# Mutating a minibinder against Lachancea KLTH0E05720p

A tryptophan, its broad indole ring carried on a strand, is the most distinctive residue at this site on KLTH0E05720p, a protein from Lachancea. The site also includes leucines, glutamates, an arginine and several stretches of loop.

The target sequence, which may be one domain of the protein: MIPLGEFREQLQALIPVLQLWPKCLSVHASLNGEALIGLAEHPTLAFYTYEFEIGYSQTYQEPRLIFKIWEATTEQGAELQRPCFPADLSRLMNVQDFSIGLDHLHEARKDSWFSVHACDTSHIVGSVKHHYLKRWASVYLSLFDPCFSNTYLFVDDV

The starting design, a 66-residue helical minibinder: QALILTPEQEEFEAELLRRIKTSDDLEAVRRWLAGNAHKLGYSENARNFIFRAFRILRAEMARRAQ

Predicted starting complex, target first:
């Protein structure tokens, strides 16, 4: 668990770390500083792009990951990005340690997003608040790129 | 469906091309692009523009690696 104030601080510190991630196409904080919004290419399937948001759950006092998937198509010689909603995510990502459902209605975007559920975030991330969001991101963002945590985070700071 | 650039997108692309032309470190340009692309919004058109911008940069990275 992490307090909202600590989450907001650590979210700002995470942004320049995510900019070092070669698959990162965009990353920024929301205007109120309570969410991180990013775009990342799929590591091997160049047709797919993840749009993700790291938010905060007041109920569980922990970060929350939601995302949608964009698929590149070719129309009249031009490459265009369209939302896609694959029924079987295991073709794109390793879902073994997560429960993922297309069950989040995004209030601002007015569309459905995948939500990522983990049964015990405190057990996965540990209880130490120092670098909490970096450890959380090393687990959760590896969903989009398995190589993420070992290259772009200070995992030995746990 | 061809990407028609807004004036803001045209200005952003011009800045990207200027940074590419003047930089000997294209990874620094990539980091700038990743940190600034959100300023153009989140519409389907804006997403397609971001993807185009990264293709421009990656094409130049490939040319310099030859």
């Amino acid at each position: 668990m992490i307090p909202l104030g600590e989450f907001r601080e650590q979210l700002q510190a995470l942004i320049p770390v995510l900019q070092l991630w070669p698959k990162c196409l965009s990353v920024h904080a929301s205007l109120n500083g309570e969410a991180l919004i990013g775009l990342a290419e799929h590591p091997t399937l160049a047709f797919y792009t993840y749009e993700f948001e790291i938010g905060y759950s007041q109920t569980y006092q922990e970060p929350r990951l939601i995302f949608k998937i964009w698929e590149a198509t070719t129309e009249q010689g031009a490459e265009l990005q369209r939302p896609c909603f694959p029924a079987d995510l295991s073709r794109l990502m390793n879902v073994q340690d997560f429960s993922i459902g297309l069950d989040h209605l995004h209030e601002a975007r007015k569309d459905s997003w995948f939500s990522v559920h983990a049964c015990d975030t405190s057990h996965i991330v540990g209880s130490v608040k120092h670098h909490y969001l970096k450890r959380w991101a090393s687990v959760y963002l590896s969903l989009f790129d398995p190589c993420f945590s070992n290259t772009y985070l200070f995992v030995d700071d746990v | 469906q061809a990407l028609i650039l807004t004036p803001e997108q045209e200005e952003f692309e011009a800045e990207l091309l200027r940074r590419i032309k003047t930089s000997d470190d294209l990874e620094a340009v990539r980091r700038w692009l990743a940190g600034n692309a959100h300023k153009l919004g989140y519409s389907e058109n804006a997403r397609n523009f971001i993807f185009r911008a990264f293709r421009i940069l990656r094409a130049e990275m490939a040319r310099r690696a030859q």

All structures and binding effects here are model predictions, and none is an experimental finding. Every mutation is in the binder, and each variant is built on and compared with the baseline, the best design so far. The first baseline is the starting design, which the model cannot place on the target with confidence.

## 1. L33K+R47L

Bearing L33K+R47L, the binder is predicted to bind with about unchanged strength. This variant does have a defined pose: K33, in helix 2, hydrogen-bonds to the backbone of target L25, and L47, in helix 3, rests against target L39 and W70. Leucine suits those nonpolar neighbours, but the contacts bring no clear gain, and neither mutation is kept.

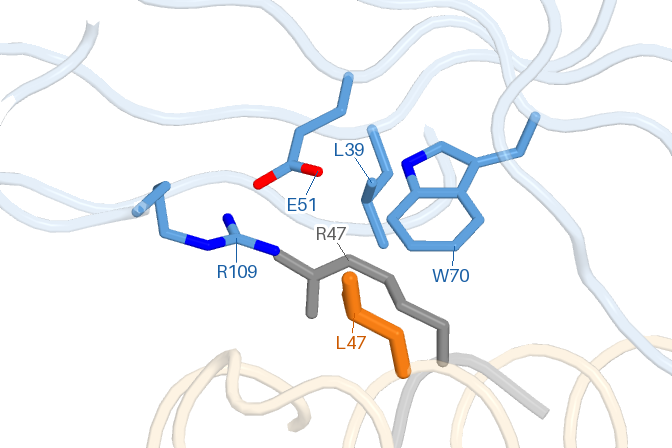
R47L beside target L39, E51, W70 and R109, with the old side chain gray, the new one orange and target residues blue. The close-ups each come from a single predicted structure, whose polar contacts are dashed; the text goes by what most predictions agree on, which may be fewer bonds.

## 2. Q1Y+A37M

The Q1Y+A37M variant's computed affinity is much the same as the baseline's. The mutations add bulkier, less polar side chains at the N-terminus and in helix 2. The binder's placement remains uncertain, so there are no contacts to interpret, and the baseline stays.

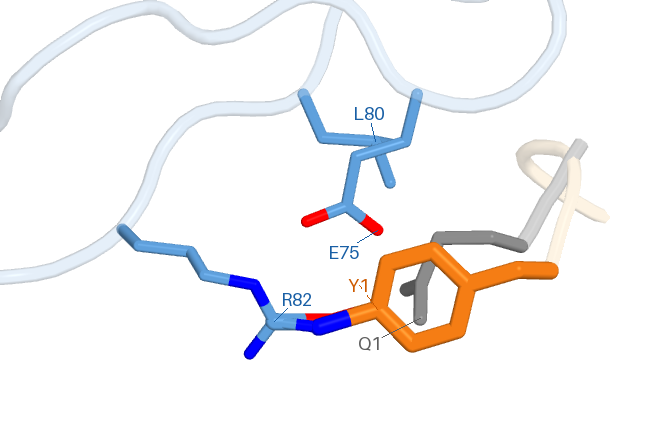
Q1Y with target E75, L80 and R82.

## 3. R47W+F54W

R47W+F54W, when placed in the baseline, leaves predicted binding roughly where it was. Tryptophan offers a large surface for burial, yet these additions to helix 3 yield no reliable pose. The pair is dropped.

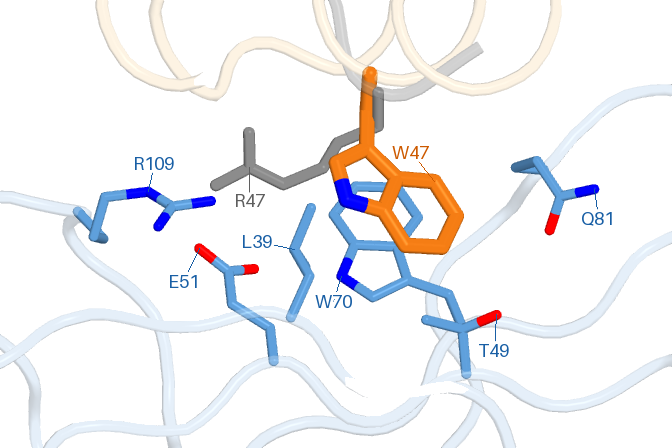
R47W among target L39, T49, E51, W70, Q81 and R109.

## 4. R30K+F54P

The R30K+F54P mutations compromise modelled affinity. Neither this variant nor the baseline docks convincingly, so contacts cannot explain the loss. Lysine preserves the charge in helix 2, whereas proline lacks a backbone NH and could distort helix 3, although its effect is not isolated. Both are discarded.

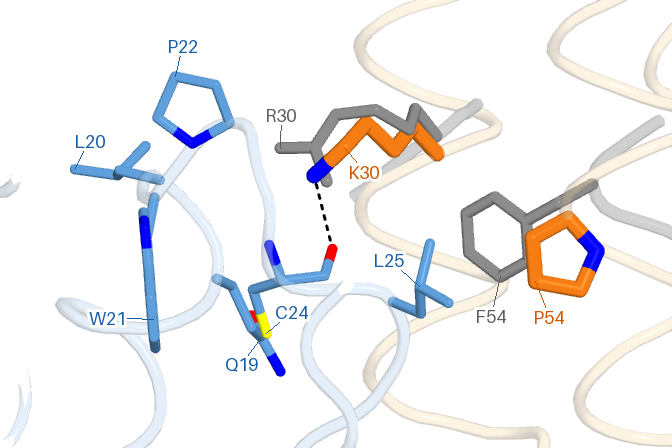
R30K and F54P with target Q19, L20, W21, P22, C24 and L25.

## 5. F54R

With F54R alone, the binder is expected to bind more strongly, and a defined pose emerges. R54, in helix 3, hydrogen-bonds to the backbone of target P22 and C24, lies against target L25 and forms a salt bridge with target E41.

Arginine appears well matched to this spot: its aliphatic stem can cover a leucine while its charged tip reaches loop carbonyls and a carboxylate. Phenylalanine, tryptophan and proline cannot offer that combination. F54R enters the baseline.

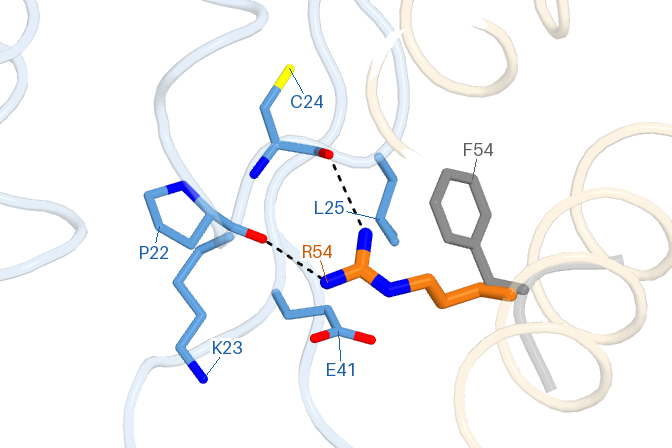
F54R with target P22, K23, C24, L25 and E41.

## 6. Q1H+N48R

Predicted affinity for Q1H+N48R is about equal to the baseline's. The binder's Q1 only grazes target Q76 and A78, and its N48, in helix 3, only brushes target E79, L80 and Q81. Both replacements lean on target L80, and R48 also hydrogen-bonds to the backbone of target E79. Closer contact with this loop brings no evident benefit, so the pair is left behind.

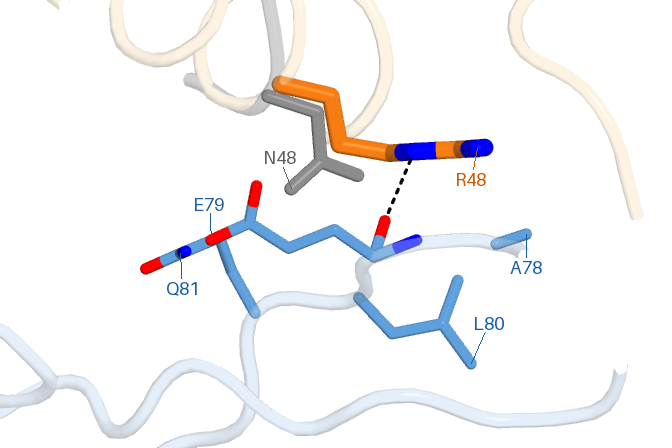
N48R with target A78, E79, L80 and Q81.

## 7. R31F+A34D

Introducing R31F+A34D shifts computed binding unfavorably, and the pose becomes uncertain. In the baseline's helix 2, R31 lies against target Q19 and L20, while A34 touches target C24 and makes a backbone-to-backbone hydrogen bond with target V27. Such a close approach may leave little room for a charged aspartate, but F31 could equally be responsible. The baseline is retained.

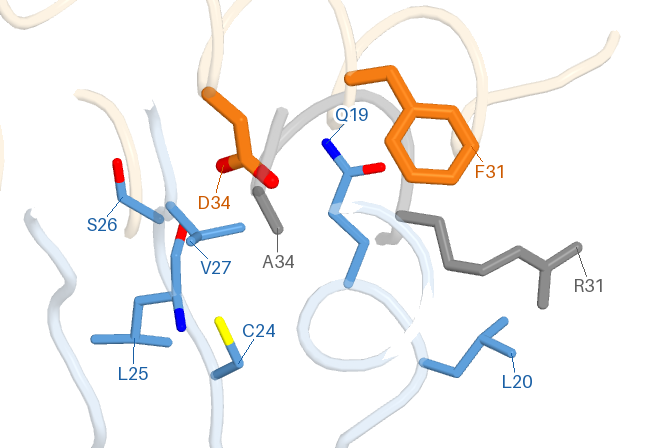
A34D and R31F with target Q19, L20, C24, L25, S26 and V27.

## 8. R47N+F51V

The R47N+F51V mutations greatly boost predicted affinity. In helix 3, R47 lies on target W70, close to the like charge of target R109. Neutral N47 keeps the W70 contact and adds target Q81. The binder's F51 presses on target L25, T49 and Q81, which the smaller V51 hardly reaches.

Elsewhere, binder Y42 gains contact with target E51, and binder E44 meets target Q81, forming a hydrogen bond between their backbones. Binder R30 loses contact with target P22, and the salt bridge from binder R54 to target E41 opens. Reduced bulk may let the helix settle differently, and reduced repulsion may help, but the effects cannot be separated. Both mutations are carried forward.

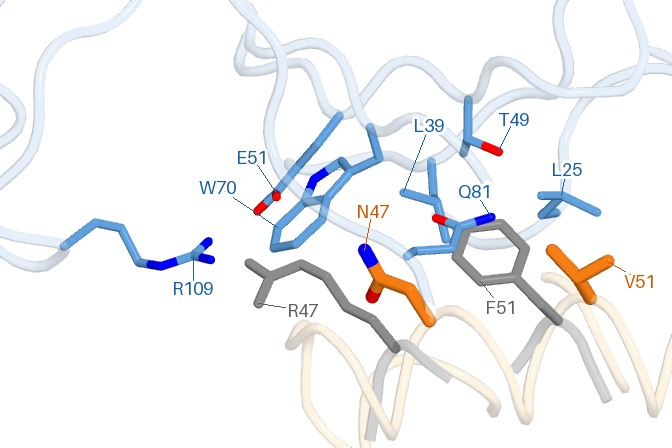
R47N and F51V with target L25, L39, T49, E51, W70, Q81 and R109.

## 9. I50N

Carrying I50N, the binder is predicted to bind far less strongly. I50, in helix 3, sits against target L39, and with asparagine there the model no longer finds a dependable pose. A polar amide is probably a poor substitute in this hydrophobic contact. Isoleucine stays.

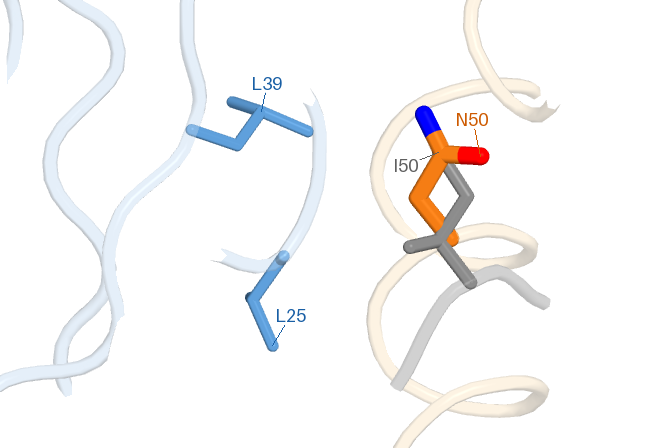
I50N with target L25 and L39.

## 10. Y42H+N47Q

The Y42H+N47Q variant's modelled affinity is far lower than the baseline's. Y42, in the loop before helix 3, covers target S26, H28, I37, L39 and E51 and hydrogen-bonds to S26. H42 leaves that patch and touches target R109 instead. Q47 retains target W70 and Q81 and adds L39.

Hydrogen bonds from the backbones of binder H38 and E44, to target S26 and Q81 respectively, disappear, although binder R30 and N48 form new ones. Losing the large ring from the strand surface is a plausible cause, though not an isolated one. Neither mutation is kept.

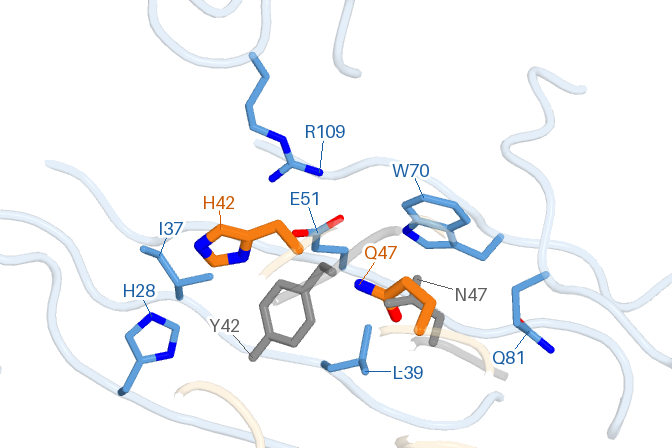
Y42H and N47Q with target H28, I37, L39, E51, W70, Q81 and R109.

## 11. H38F

H38F, placed in the baseline, shifts predicted binding sharply for the worse. H38, in helix 2, lies against target H28, and its backbone hydrogen-bonds to target S26. F38 keeps only the H28 contact. Binder Y42 also loses its hold on target S26 and L39, which new contacts from binder R30 and N48 do not offset. The larger ring may disturb the seating of the adjoining loop. Histidine remains.

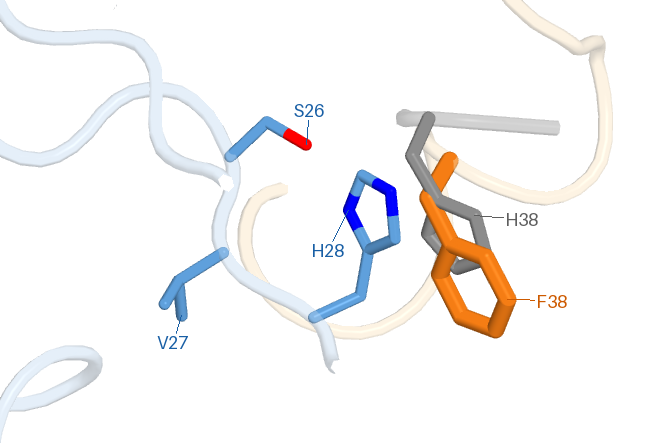
H38F with target S26, V27 and H28.

## 12. E44D+I50L

The E44D+I50L mutations severely compromise computed affinity, leaving no trustworthy pose. In the baseline's helix 3, E44 contacts target Q81, shares a backbone hydrogen bond with it and forms a salt bridge with target R82, while I50 meets target L39. Aspartate has a shorter reach and leucine branches at a different carbon, so either could spoil the fit despite conserving the chemistry. The pair is rejected.

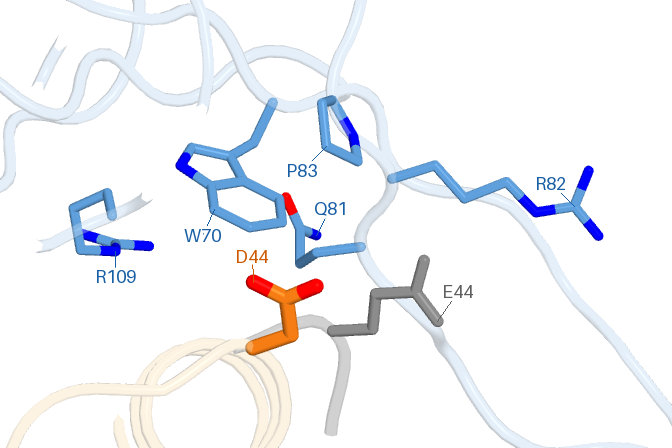
E44D with target W70, Q81, R82, P83 and R109.

## 13. S43F+N48H

Bearing S43F+N48H, the binder is expected to bind much more weakly. The binder's loop residue S43 skims target W70, while F43 finds no lasting partner. Binder N48 contacts target E79 and L80 and hydrogen-bonds to the E79 backbone; H48 moves along to L80 and Q81, bonding to the Q81 backbone. Binder H38 and Y42 both lose their hydrogen bonds to target S26, suggesting a displaced loop. The baseline stands.

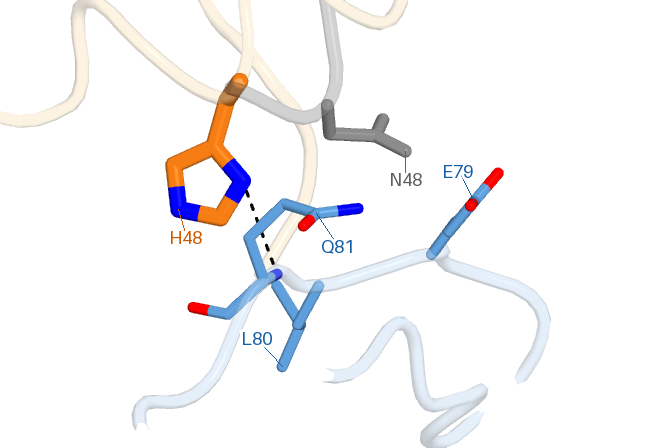
N48H with target E79, L80 and Q81.

## 14. S43I

Predicted affinity for S43I is far below the baseline's. Like phenylalanine, isoleucine makes no persistent target contact here, and binder H38 and Y42 again lose their hydrogen bonds to target S26. Added contacts from binder N48 to target Q81 and binder I50 to target L25 do not compensate.

This single mutation shows that a change at 43 is enough to cause the loss. Serine, small and polar, may support the loop shape that presents Y42, and it is retained.

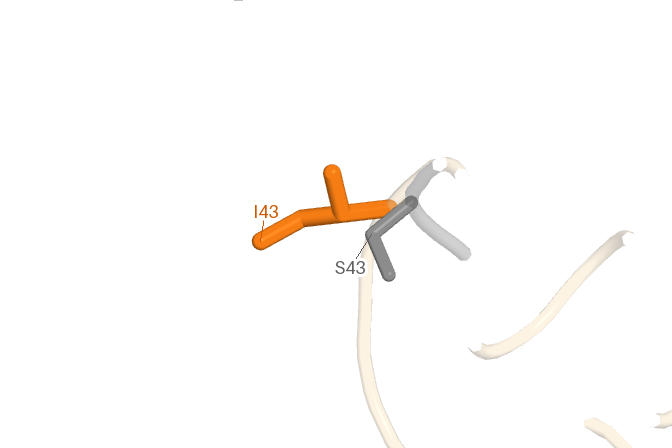
S43I, with the old binder laid onto the new pose and no target residue close enough to draw.

## 15. Y42W+N47R

Adding Y42W+N47R to the baseline shifts modelled binding very favorably. W42 covers target S26, H28, I37 and L39 as tyrosine did, adds G38, and hydrogen-bonds to target E51 instead of S26. Where N47 touched target W70 and Q81, R47 lies on target L39 and forms a salt bridge with E51, although target R109 is still nearby.

Binder L3 now meets target E79 and L80, and binder R30 regains target P22. The backbone hydrogen bonds of binder H38 and E44 are lost, as is binder R31's contact with target Q19.

The broad indole and the shared engagement of target E51 may explain the gain, but neither mutation is tested alone. Arginine's return suggests that the value of a residue at 47 depends on its neighbours. Both mutations join the baseline.

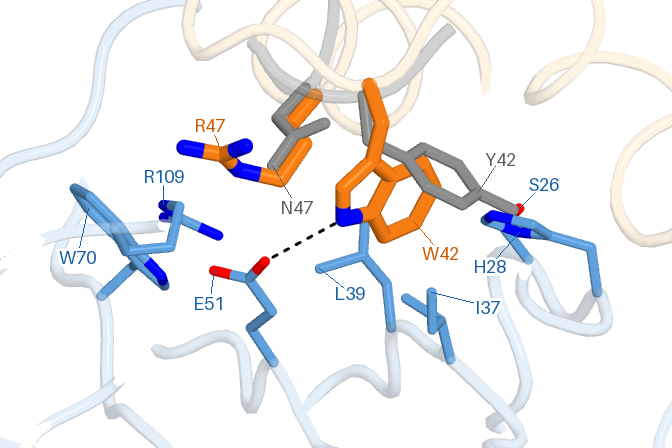
Y42W and N47R, with the old binder laid onto the new pose, beside target S26, H28, I37, L39, E51, W70 and R109.

## 16. H38Y

The H38Y mutation reduces predicted affinity. Tyrosine touches target H28 just as histidine does, so the local contacts do not explain the decline. Farther away, binder L3 and N48 release target L80, while binder R31 regains target Q19. As with phenylalanine, a six-membered ring may nudge the binder out of position. H38 is kept.

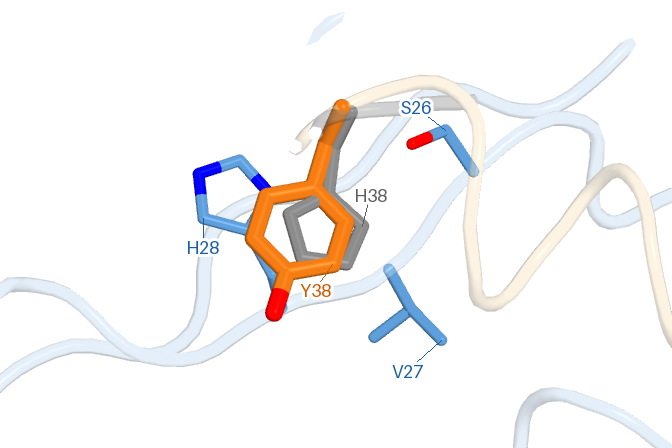
H38Y with target S26, V27 and H28.

## 17. I50V

With I50V, the binder is predicted to bind less strongly. I50 now spans target L25, S26 and L39, whereas valine, a carbon shorter, reaches only the leucines. Binder W42 loses target G38, and binder L3 and N48 lose target L80. Together with the asparagine and leucine variants, this suggests that both hydrophobicity and exact shape matter here. The mutation is not adopted.

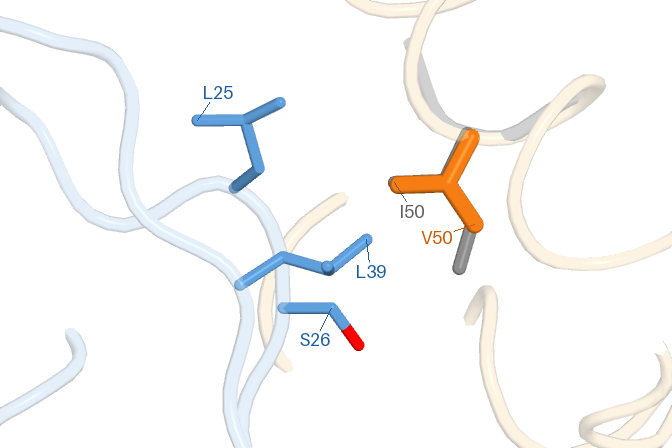
I50V with target L25, S26 and L39.

## The resulting design

The best design overall is variant 15: QALILTPEQEEFEAELLRRIKTSDDLEAVRRWLAGNAHKLGWSENARNFIVRARRILRAEMARRAQ

It differs from the start by Y42W+F51V+F54R, position 47 having returned to arginine. Its predicted binding is far stronger than the starting design's, and its interface is modelled with confidence.

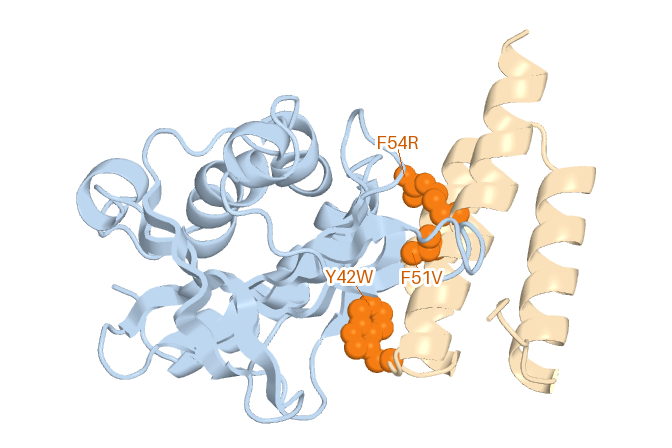
The final complex, with the target pale blue, the binder pale orange and side chains that differ from the start as orange spheres.

## What this target wants

The predictions favor a nonpolar centre on the target's strands: a large aromatic at binder position 42, over target S26, H28 and I37 to L39, and isoleucine at 50, against target L25, S26 and L39. Tryptophan at 42 fares best in combination with arginine at 47, both engaging target E51. Valine at 51 touches target Q81, though its benefit is never isolated.

Around that centre, the models favor long, positive side chains that reach acids and backbone carbonyls. Binder R54 has the clearest support, meeting target E41 and the backbone of P22 and C24. In the final model, binder R58 also pairs with target E41, binder R52 pairs with target E79, and binder R30 and R55 hydrogen-bond to the target's backbone, though none of these is tested alone.

The predictions also favor keeping histidine at binder position 38, serine at 43 and, less certainly, alanine at 34, where the backbones meet. They argue against six-membered rings at 38, bulky hydrophobic residues at 43, and polar or shorter residues at 50. Histidine at 42, leucine at 50 and proline at 54 are also suspect, but each appears only alongside another mutation.